Side-chain edits in a minibinder against a bacterial phosphatase

The binder covered a largely nonpolar, mostly helical surface of a tyrosine-protein phosphatase from Hoyosellaceae, with charged side chains along its edges. All structures and binding effects described here came from computational prediction, not from experiment.

Target sequence: MPTVKSTIPNLRDLGGVPTAKGQVTQHARIYRSAQLGSTNSDALSELGVRTVIDLRSGPERVSQPSALPDGVTSVTADVLAARPDGVAARFAQALSDPDYATRILADGSAEQEILKTYRFFVLDAAARAAYRSLFRTIADPANHPVLFHCTAGKDRTGWAATMLLWLAGADADVLEHEYLGVNPAVDELFAPIYAAAVERGIQRELLYPVLRVQGSYLAEARGTVEREFGTIQNYLSKGIGLDDAVIADARSAIVAL

Starting binder, 63 residues: DDDDDEILEEARKEFQKYENSDDEEEYVENFRKFIDYLIEAILKVKNTKIFLFLIFMLAFFII

Here is the predicted structure of the unmutated complex.
Amino acid sequence: MPTVKSTIPNLRDLGGVPTAKGQVTQHARIYRSAQLGSTNSDALSELGVRTVIDLRSGPERVSQPSALPDGVTSVTADVLAARPDGVAARFAQALSDPDYATRILADGSAEQEILKTYRFFVLDAAARAAYRSLFRTIADPANHPVLFHCTAGKDRTGWAATMLLWLAGADADVLEHEYLGVNPAVDELFAPIYAAAVERGIQRELLYPVLRVQGSYLAEARGTVEREFGTIQNYLSKGIGLDDAVIADARSAIVAL
Amino acid sequence: DDDDDEILEEARKEFQKYENSDDEEEYVENFRKFIDYLIEAILKVKNTKIFLFLIFMLAFFII
Repeated sequence: MPTVKSTIPNLRDLGGVPTAKGQVTQHARIYRSAQLGSTNSDALSELGVRTVIDLRSGPERVSQPSALPDGVTSVTADVLAARPDGVAARFAQALSDPDYATRILADGSAEQEILKTYRFFVLDAAARAAYRSLFRTIADPANHPVLFHCTAGKDRTGWAATMLLWLAGADADVLEHEYLGVNPAVDELFAPIYAAAVERGIQRELLYPVLRVQGSYLAEARGTVEREFGTIQNYLSKGIGLDDAVIADARSAIVAL
Repeated sequence: DDDDDEILEEARKEFQKYENSDDEEEYVENFRKFIDYLIEAILKVKNTKIFLFLIFMLAFFII
């Protein structure tokens, strides 16, 4: 998915992705992005977006309210509603151990927290309910075009996009390519943070585990689906809890019959 | 740096207010304040190790 030129940050069209039997996904039906600000309303109208699915938590939504054009439907599907945070213990440890922060970024601990979160996307009941709302919304053609997003548009959004493309028949290499394709846009989104890090003598690569997406994160979520449910079809029906008709309609939204 | 240690301790206190919120409206407002302070702290802090920790915390919340 190439980035669509727009004021909307990290905007991508899910169209043009190769799927099974030489088919490609439809353009101008399903979009993804980072969170929407007050200046993005005109760009949404130009795309003709009818429905926005917000995957963010309540606090994230209050911190950055979306300014949607009149007539655009908003669907809230909070993926992280039930995530335990453990943050107090990390602050306490950082205060008592001045090298703690450097260790967790350098020793793979930050990556392990991200892997846990990707398993959470797949297994948690509230996360599954949020993705159920996303699939049901996309399955109804009256809602198209749809745009879905989280805060940065990389993790919660990246998993949603992966499941849609997987259902559409994209193979593993295509799924990984499209998932990693967000990284140039999030590099741009986080450019001020990278500049501040460079000014402090910090190599950009130290921040990649938390500011980019990595193939290992996608592999963890996909692997969890395969281990626990076998196939994406079984995961959507038994894990996410979608009727076969809804699954078929969601597939038809992505790839025309 | 003493200034940097104060920045980290104040971020912890703002998080604690969020963690200790009693109802949903208070919870949401205190999270907003914590995130605003976290971003401000990232801009102020001089110590590289504290800078990295604050970035990790921000990234964890917006995943």

The binder's first helix lay on target F91 and L95, and its second on target P59 and V62. Its third ran from target I202 toward target R156. Every edit was to the binder, and each mutant was built on and compared with the current lead, initially the starting design.

1. K49S replaced a lysine near the start of the third helix that formed a salt bridge with target D99. Predicted affinity rose, and the mutant became the current lead. S49 hydrogen-bonded to the backbone of target P98, which suggested that a short polar side chain could serve here without the charge pair.

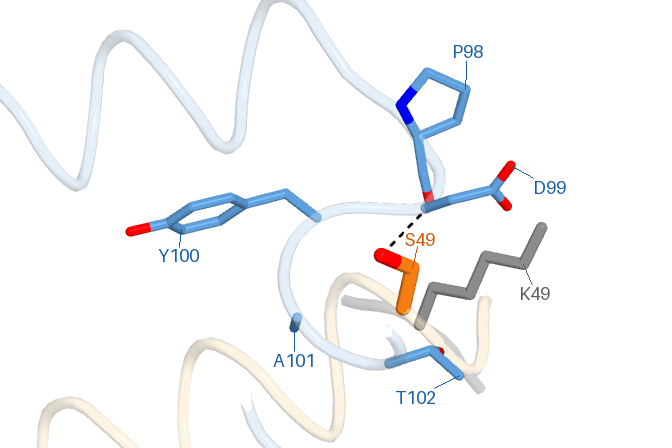
K49S beside target P98 and D99, with the old side chain gray, the new one orange and target residues blue. Dashes in these pictures mark polar contacts in a single prediction; the text goes by what most predictions agree on, which may be fewer bonds.

2. I42E+I63Q changed a second-helix isoleucine with a backbone hydrogen bond to target R200, and the terminal isoleucine, which rested on target I114, T117 and D155. The pair was predicted to impair binding and was dropped. Q63 added hydrogen bonds to target T117 and R156, but E42 only grazed target R200, and binder I55 left target L207 and L211. Those losses may have outweighed the new bonds.

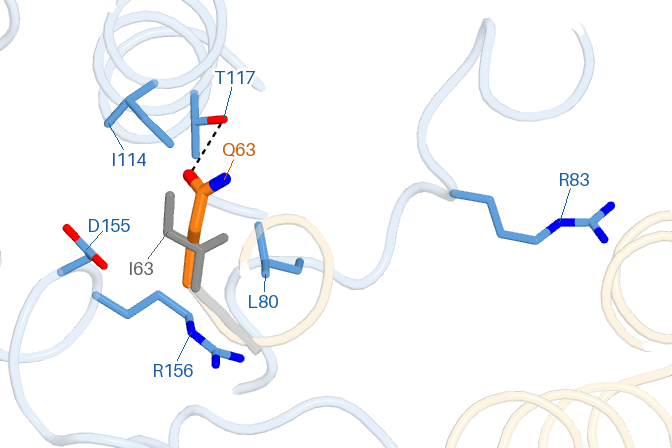
I63Q among target I114, T117, D155 and R156.

3. D22K+L43F+I63Q combined the same terminal edit with changes to D22, a loop residue without steady target contact, and L43, which had a backbone hydrogen bond to target R200. Predicted affinity rose, and all three edits were carried forward. F43 lay against target P192, I193 and A196, Q63 hydrogen-bonded to target R83 and T117, and K22 stayed clear. An aromatic ring on that nonpolar patch plausibly helped, although no edit was tested alone.

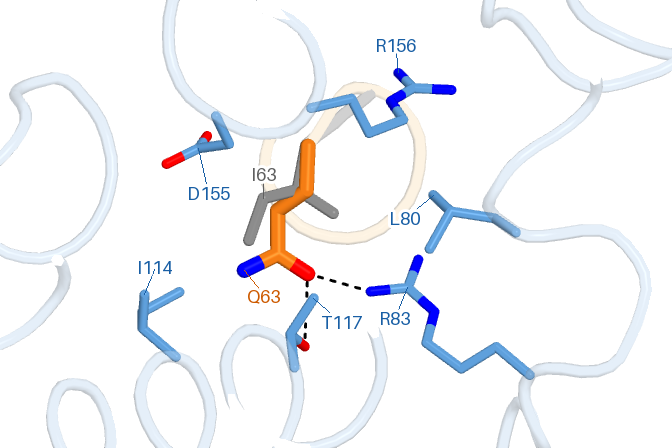
I63Q with target R83, I114, T117 and R156.

4. Y27K+F51Y+I55L altered a second-helix tyrosine on target P59 and two third-helix residues: F51, against target A196, A197, R200 and I202, and I55, against target I193, L207 and L211. Predicted affinity fell sharply, and the mutant was discarded. Y51 gained a hydrogen bond to the backbone of target I193, but K27 had no steady contact and L55 missed target L211. Reduced nonpolar packing was a possible cause.

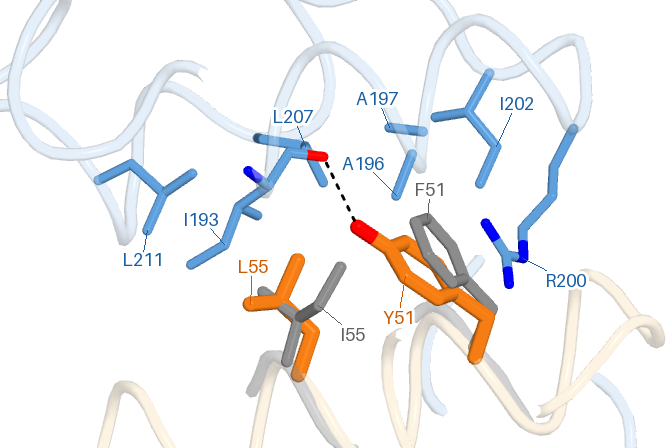
F51Y and I55L near target I193, A196, R200, L207 and L211.

5. F56D+F61M removed two third-helix rings, the first touching target R90, I104, A110 and V210, the second target V87. Predicted binding was about the same, so the current lead stood. D56 formed a salt bridge with target R90, perhaps offsetting the lost packing, while M61 kept the nonpolar contact with target V87.

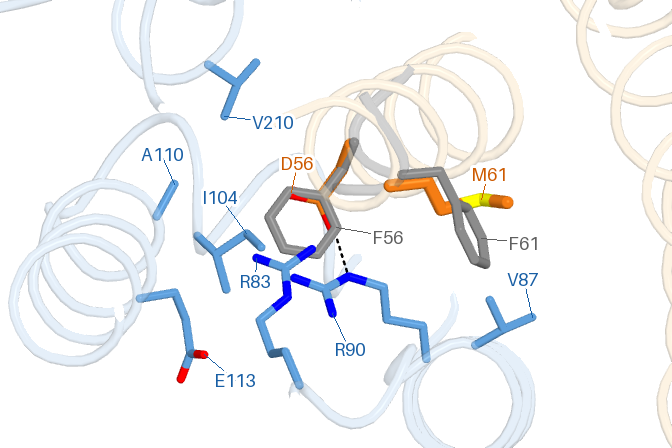
F56D and F61M beside target V87, R90, I104 and V210.

6. R32L+F61W+Q63R changed an arginine that brushed target S63, the ring on target V87, and the glutamine bonded to target R83 and T117. The combination was predicted to impair binding severely and was not kept. L32 reached target V62 and S63, but W61 left target V87, and both R63 and binder F60 lost contact with target R83. The larger side chains may have unsettled this end of the third helix.

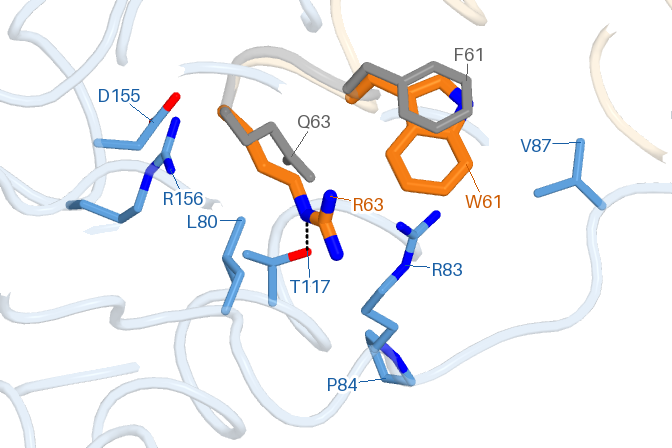
Q63R and F61W near target R83, V87, T117 and D155.

7. S49K+F53A+M57L edited the serine bonded to target P98, a third-helix ring on target R90, F91, A94 and Y100, and a methionine on target V87 and R90. Predicted affinity held level, and none was adopted. K49 regained its salt bridge, A53 made little contact, and L57 met target F91, A94 and L95. The first helix moved its contacts from target F91 toward A92 and L95, so repacking may have compensated for the missing ring.

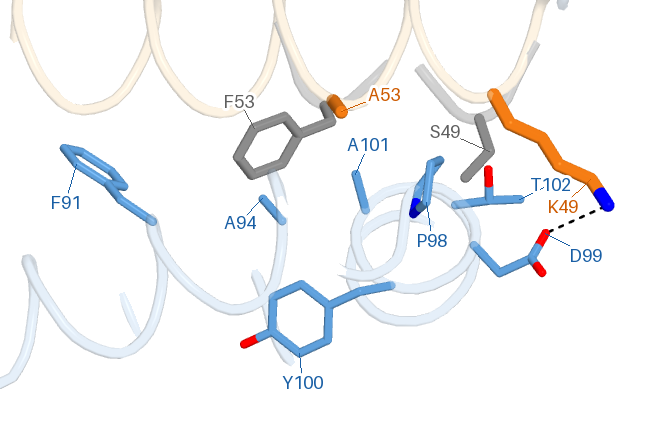
S49K and F53A beside target F91, A94, P98 and D99.

8. S49D+F53E placed acids at the serine next to target P98 and the ring next to target F91. With no clear change in predicted binding, the current lead remained. D49 hydrogen-bonded to target T102, and E53 to the backbone of target Y100 and A101, while the first helix shifted as before. Available hydrogen-bond donors probably made the charges tolerable.

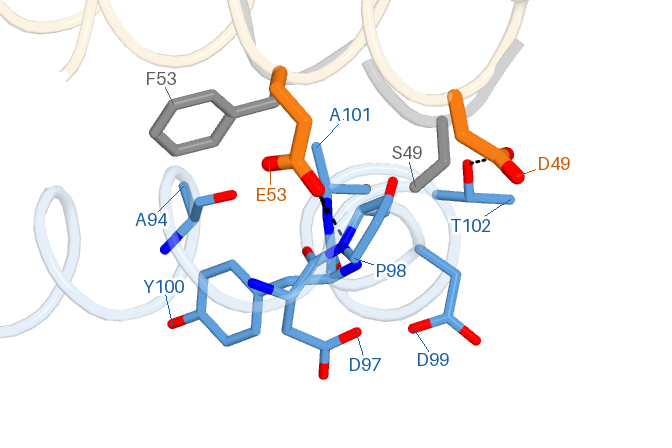
F53E and S49D near target P98, Y100, A101 and T102.

9. K44H+F53S replaced a second-helix lysine that grazed target R200 and, again, the ring on target R90, F91, A94 and Y100. Predicted affinity was essentially unchanged, and the edits were set aside. H44 remained marginal, and S53 hydrogen-bonded to the backbone of target A94 and P98. The first helix shifted once more, suggesting that the interface could adjust to losing F53.

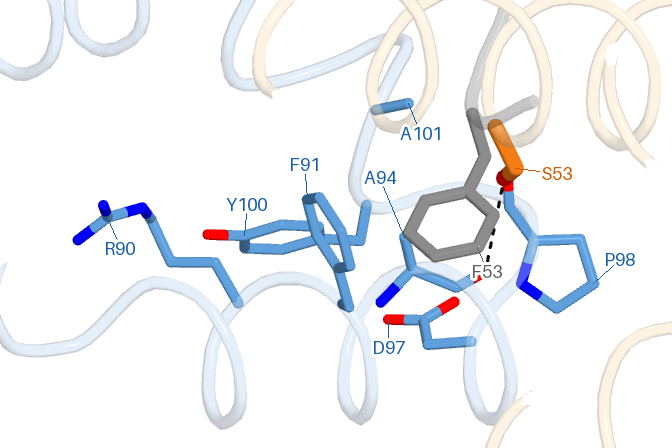
F53S with target F91, A94, P98 and Y100.

10. Y18H changed a first-helix residue with no steady target contact. Predicted binding stayed much as it was, and the edit was not retained. H18 also made no lasting contact, consistent with a position outside the interface.

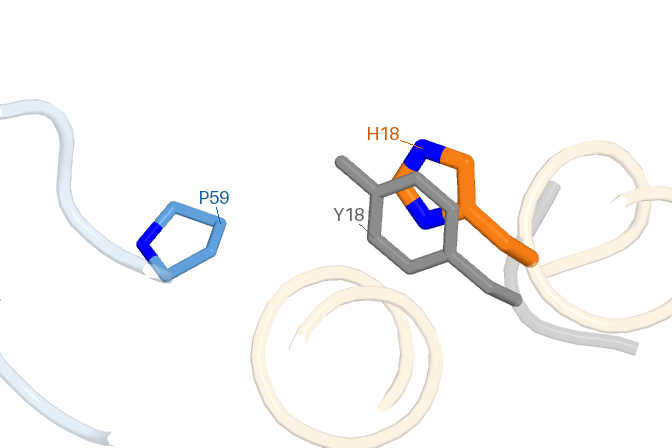
Y18H with target P59.

11. E26T+F31Y+R32K altered three second-helix residues: E26 had no steady contact, F31 lay on target P59, and R32 brushed target S63. The mutant matched the current lead in predicted affinity and did not replace it. T26 stayed clear, Y31 touched target P59 and E60, and K32 rested on target S63. Keeping both the ring and the positive charge probably preserved the local fit.

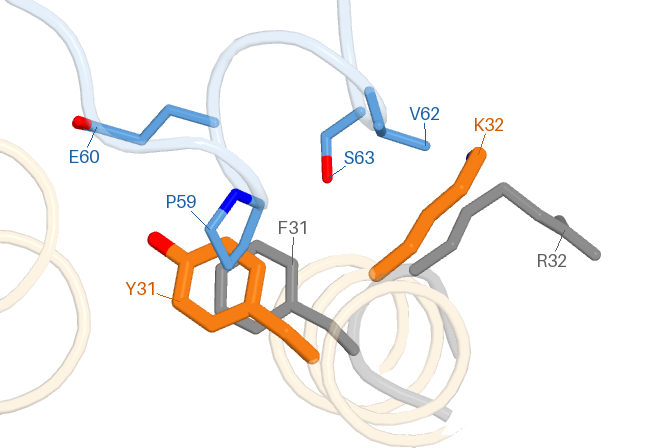
F31Y and R32K beside target P59, E60, V62 and S63.

12. F43N+F61Q substituted amides for the ring on target P192, I193 and A196 and the ring on target V87. Predicted affinity fell steeply, and the mutant was rejected. N43 made no steady contact, and Q61 only skimmed target E60 and V87. Polar side chains were probably poor partners for these nonpolar patches, though the share of each edit was unresolved.

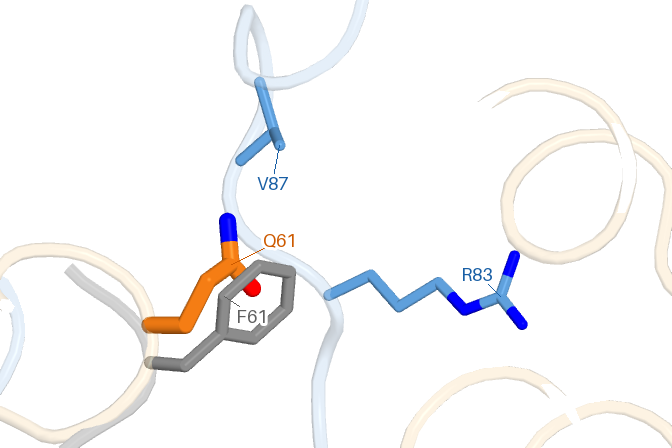
F61Q near target R83 and V87.

13. R12Q+F60M+Q63V changed a first-helix arginine on target F91, a third-helix ring on target R83 and D85, and the terminal glutamine bonded to target R83 and T117. Binding was predicted to be similar, and the current lead was kept. Q12 still touched target F91, and M60 reached target R90, E113 and I114. V63 retained the backbone hydrogen bond to target R156, suggesting that glutamine's side-chain bonds were replaceable.

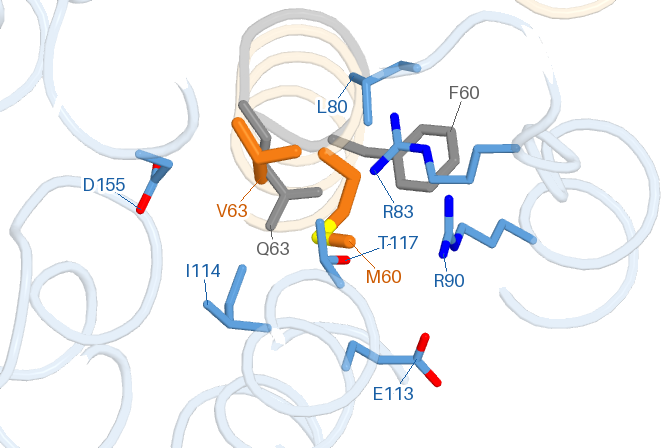
Q63V and F60M among target R83, R90, E113, I114 and T117.

14. T48P+F53A replaced the threonine opening the third helix, which touched target I202, and the ring on target R90, F91, A94 and Y100. The pair was predicted to improve binding and became the current lead. P48 contacted target R200 and I202, A53 rested on target A94, and binder R12 and F15 engaged target L95. Proline suits the first turn of a helix and may have steadied it. Earlier mutants lacking F53 had shown the same first-helix shift without a gain, which hinted at a role for P48 but did not isolate it.

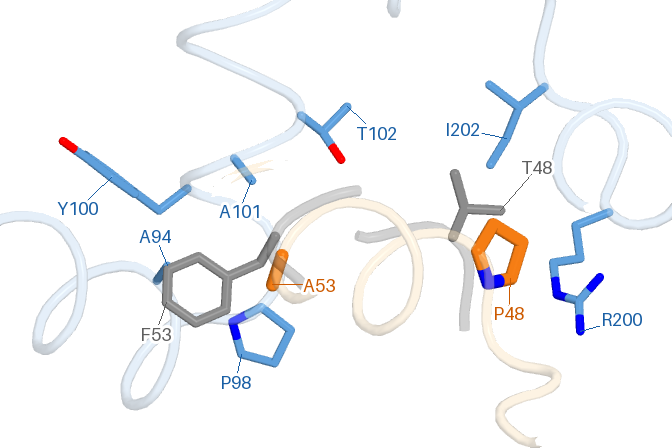
F53A and T48P with target A94, Y100, R200 and I202.

15. E19M+F31Y changed a first-helix glutamate that grazed target A88 and the ring on target P59. Predicted affinity showed no real change, and neither edit was carried forward. M19 settled against target A88 and Y31 stayed on target P59, so these peripheral changes apparently added little.

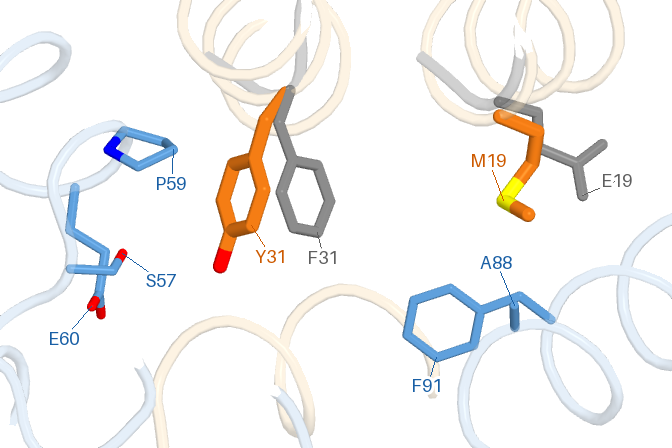
F31Y and E19M near target P59 and A88.

16. F60Y added a hydroxyl to a ring that by then lay on target F91, E113, I114 and V210. Predicted binding was comparable, and the current lead stayed in place. Y60 touched target V87 and F91 instead, suggesting that the site could accept a ring in more than one arrangement.

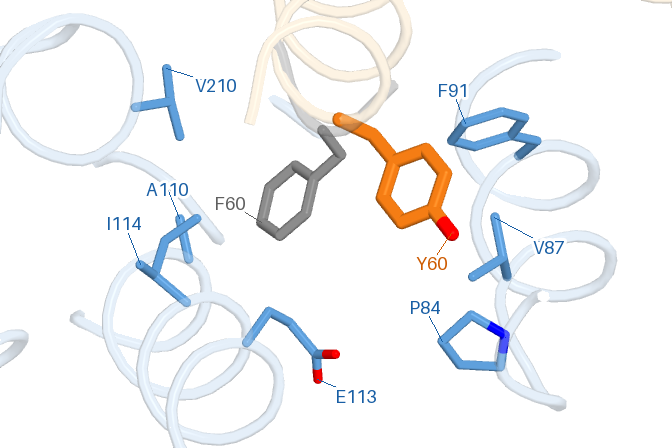
F60Y among target V87, F91, E113, I114 and V210.

The best design was mutant 14, which carried D22K+L43F+T48P+K49S+F53A+I63Q. Its interface was modelled with confidence, and its predicted binding was far better than that of the starting design.

Final binder: DDDDDEILEEARKEFQKYENSKDEEEYVENFRKFIDYLIEAIFKVKNPSIFLALIFMLAFFIQ

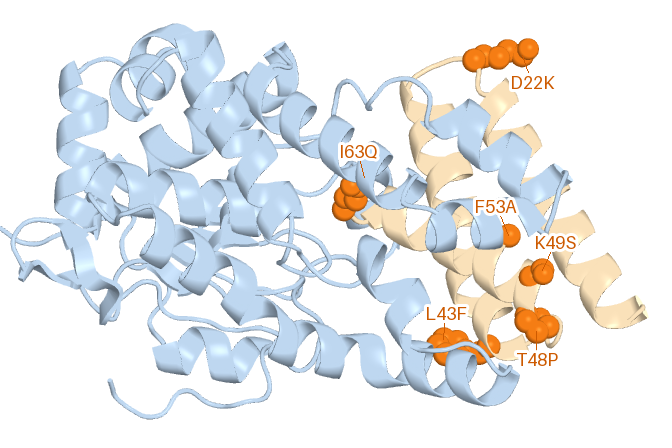
The final complex, with the target pale blue, the binder pale orange and side chains that differ from the start as orange spheres.

The predictions favored a mainly nonpolar interface centered on the binder's third helix. Binder F51, L52 and I55 covered the target surface around I193, A196, I202 and L207, flanked by a ring at binder position 43 and proline at 48. Binder F15, F56, M57, F60 and F61 surrounded target F91, while binder Y27 and F31 lay on target P59. Binder I62 and Q63 held target R156 through backbone hydrogen bonds. Serine was favored at binder position 49, the only gain traced to a single edit, and alanine sufficed at 53. Binder positions 18, 19, 31 and 60 tolerated the substitutions tried.

The predictions argued against polar replacements at binder positions 42, 43 and 61, enlarging 61 and 63 together, and combining the loss of Y27 with changes to F51 and I55. Each warning came from a mutant with several edits. In those mutants, added hydrogen bonds or contacts elsewhere did not rescue predicted affinity.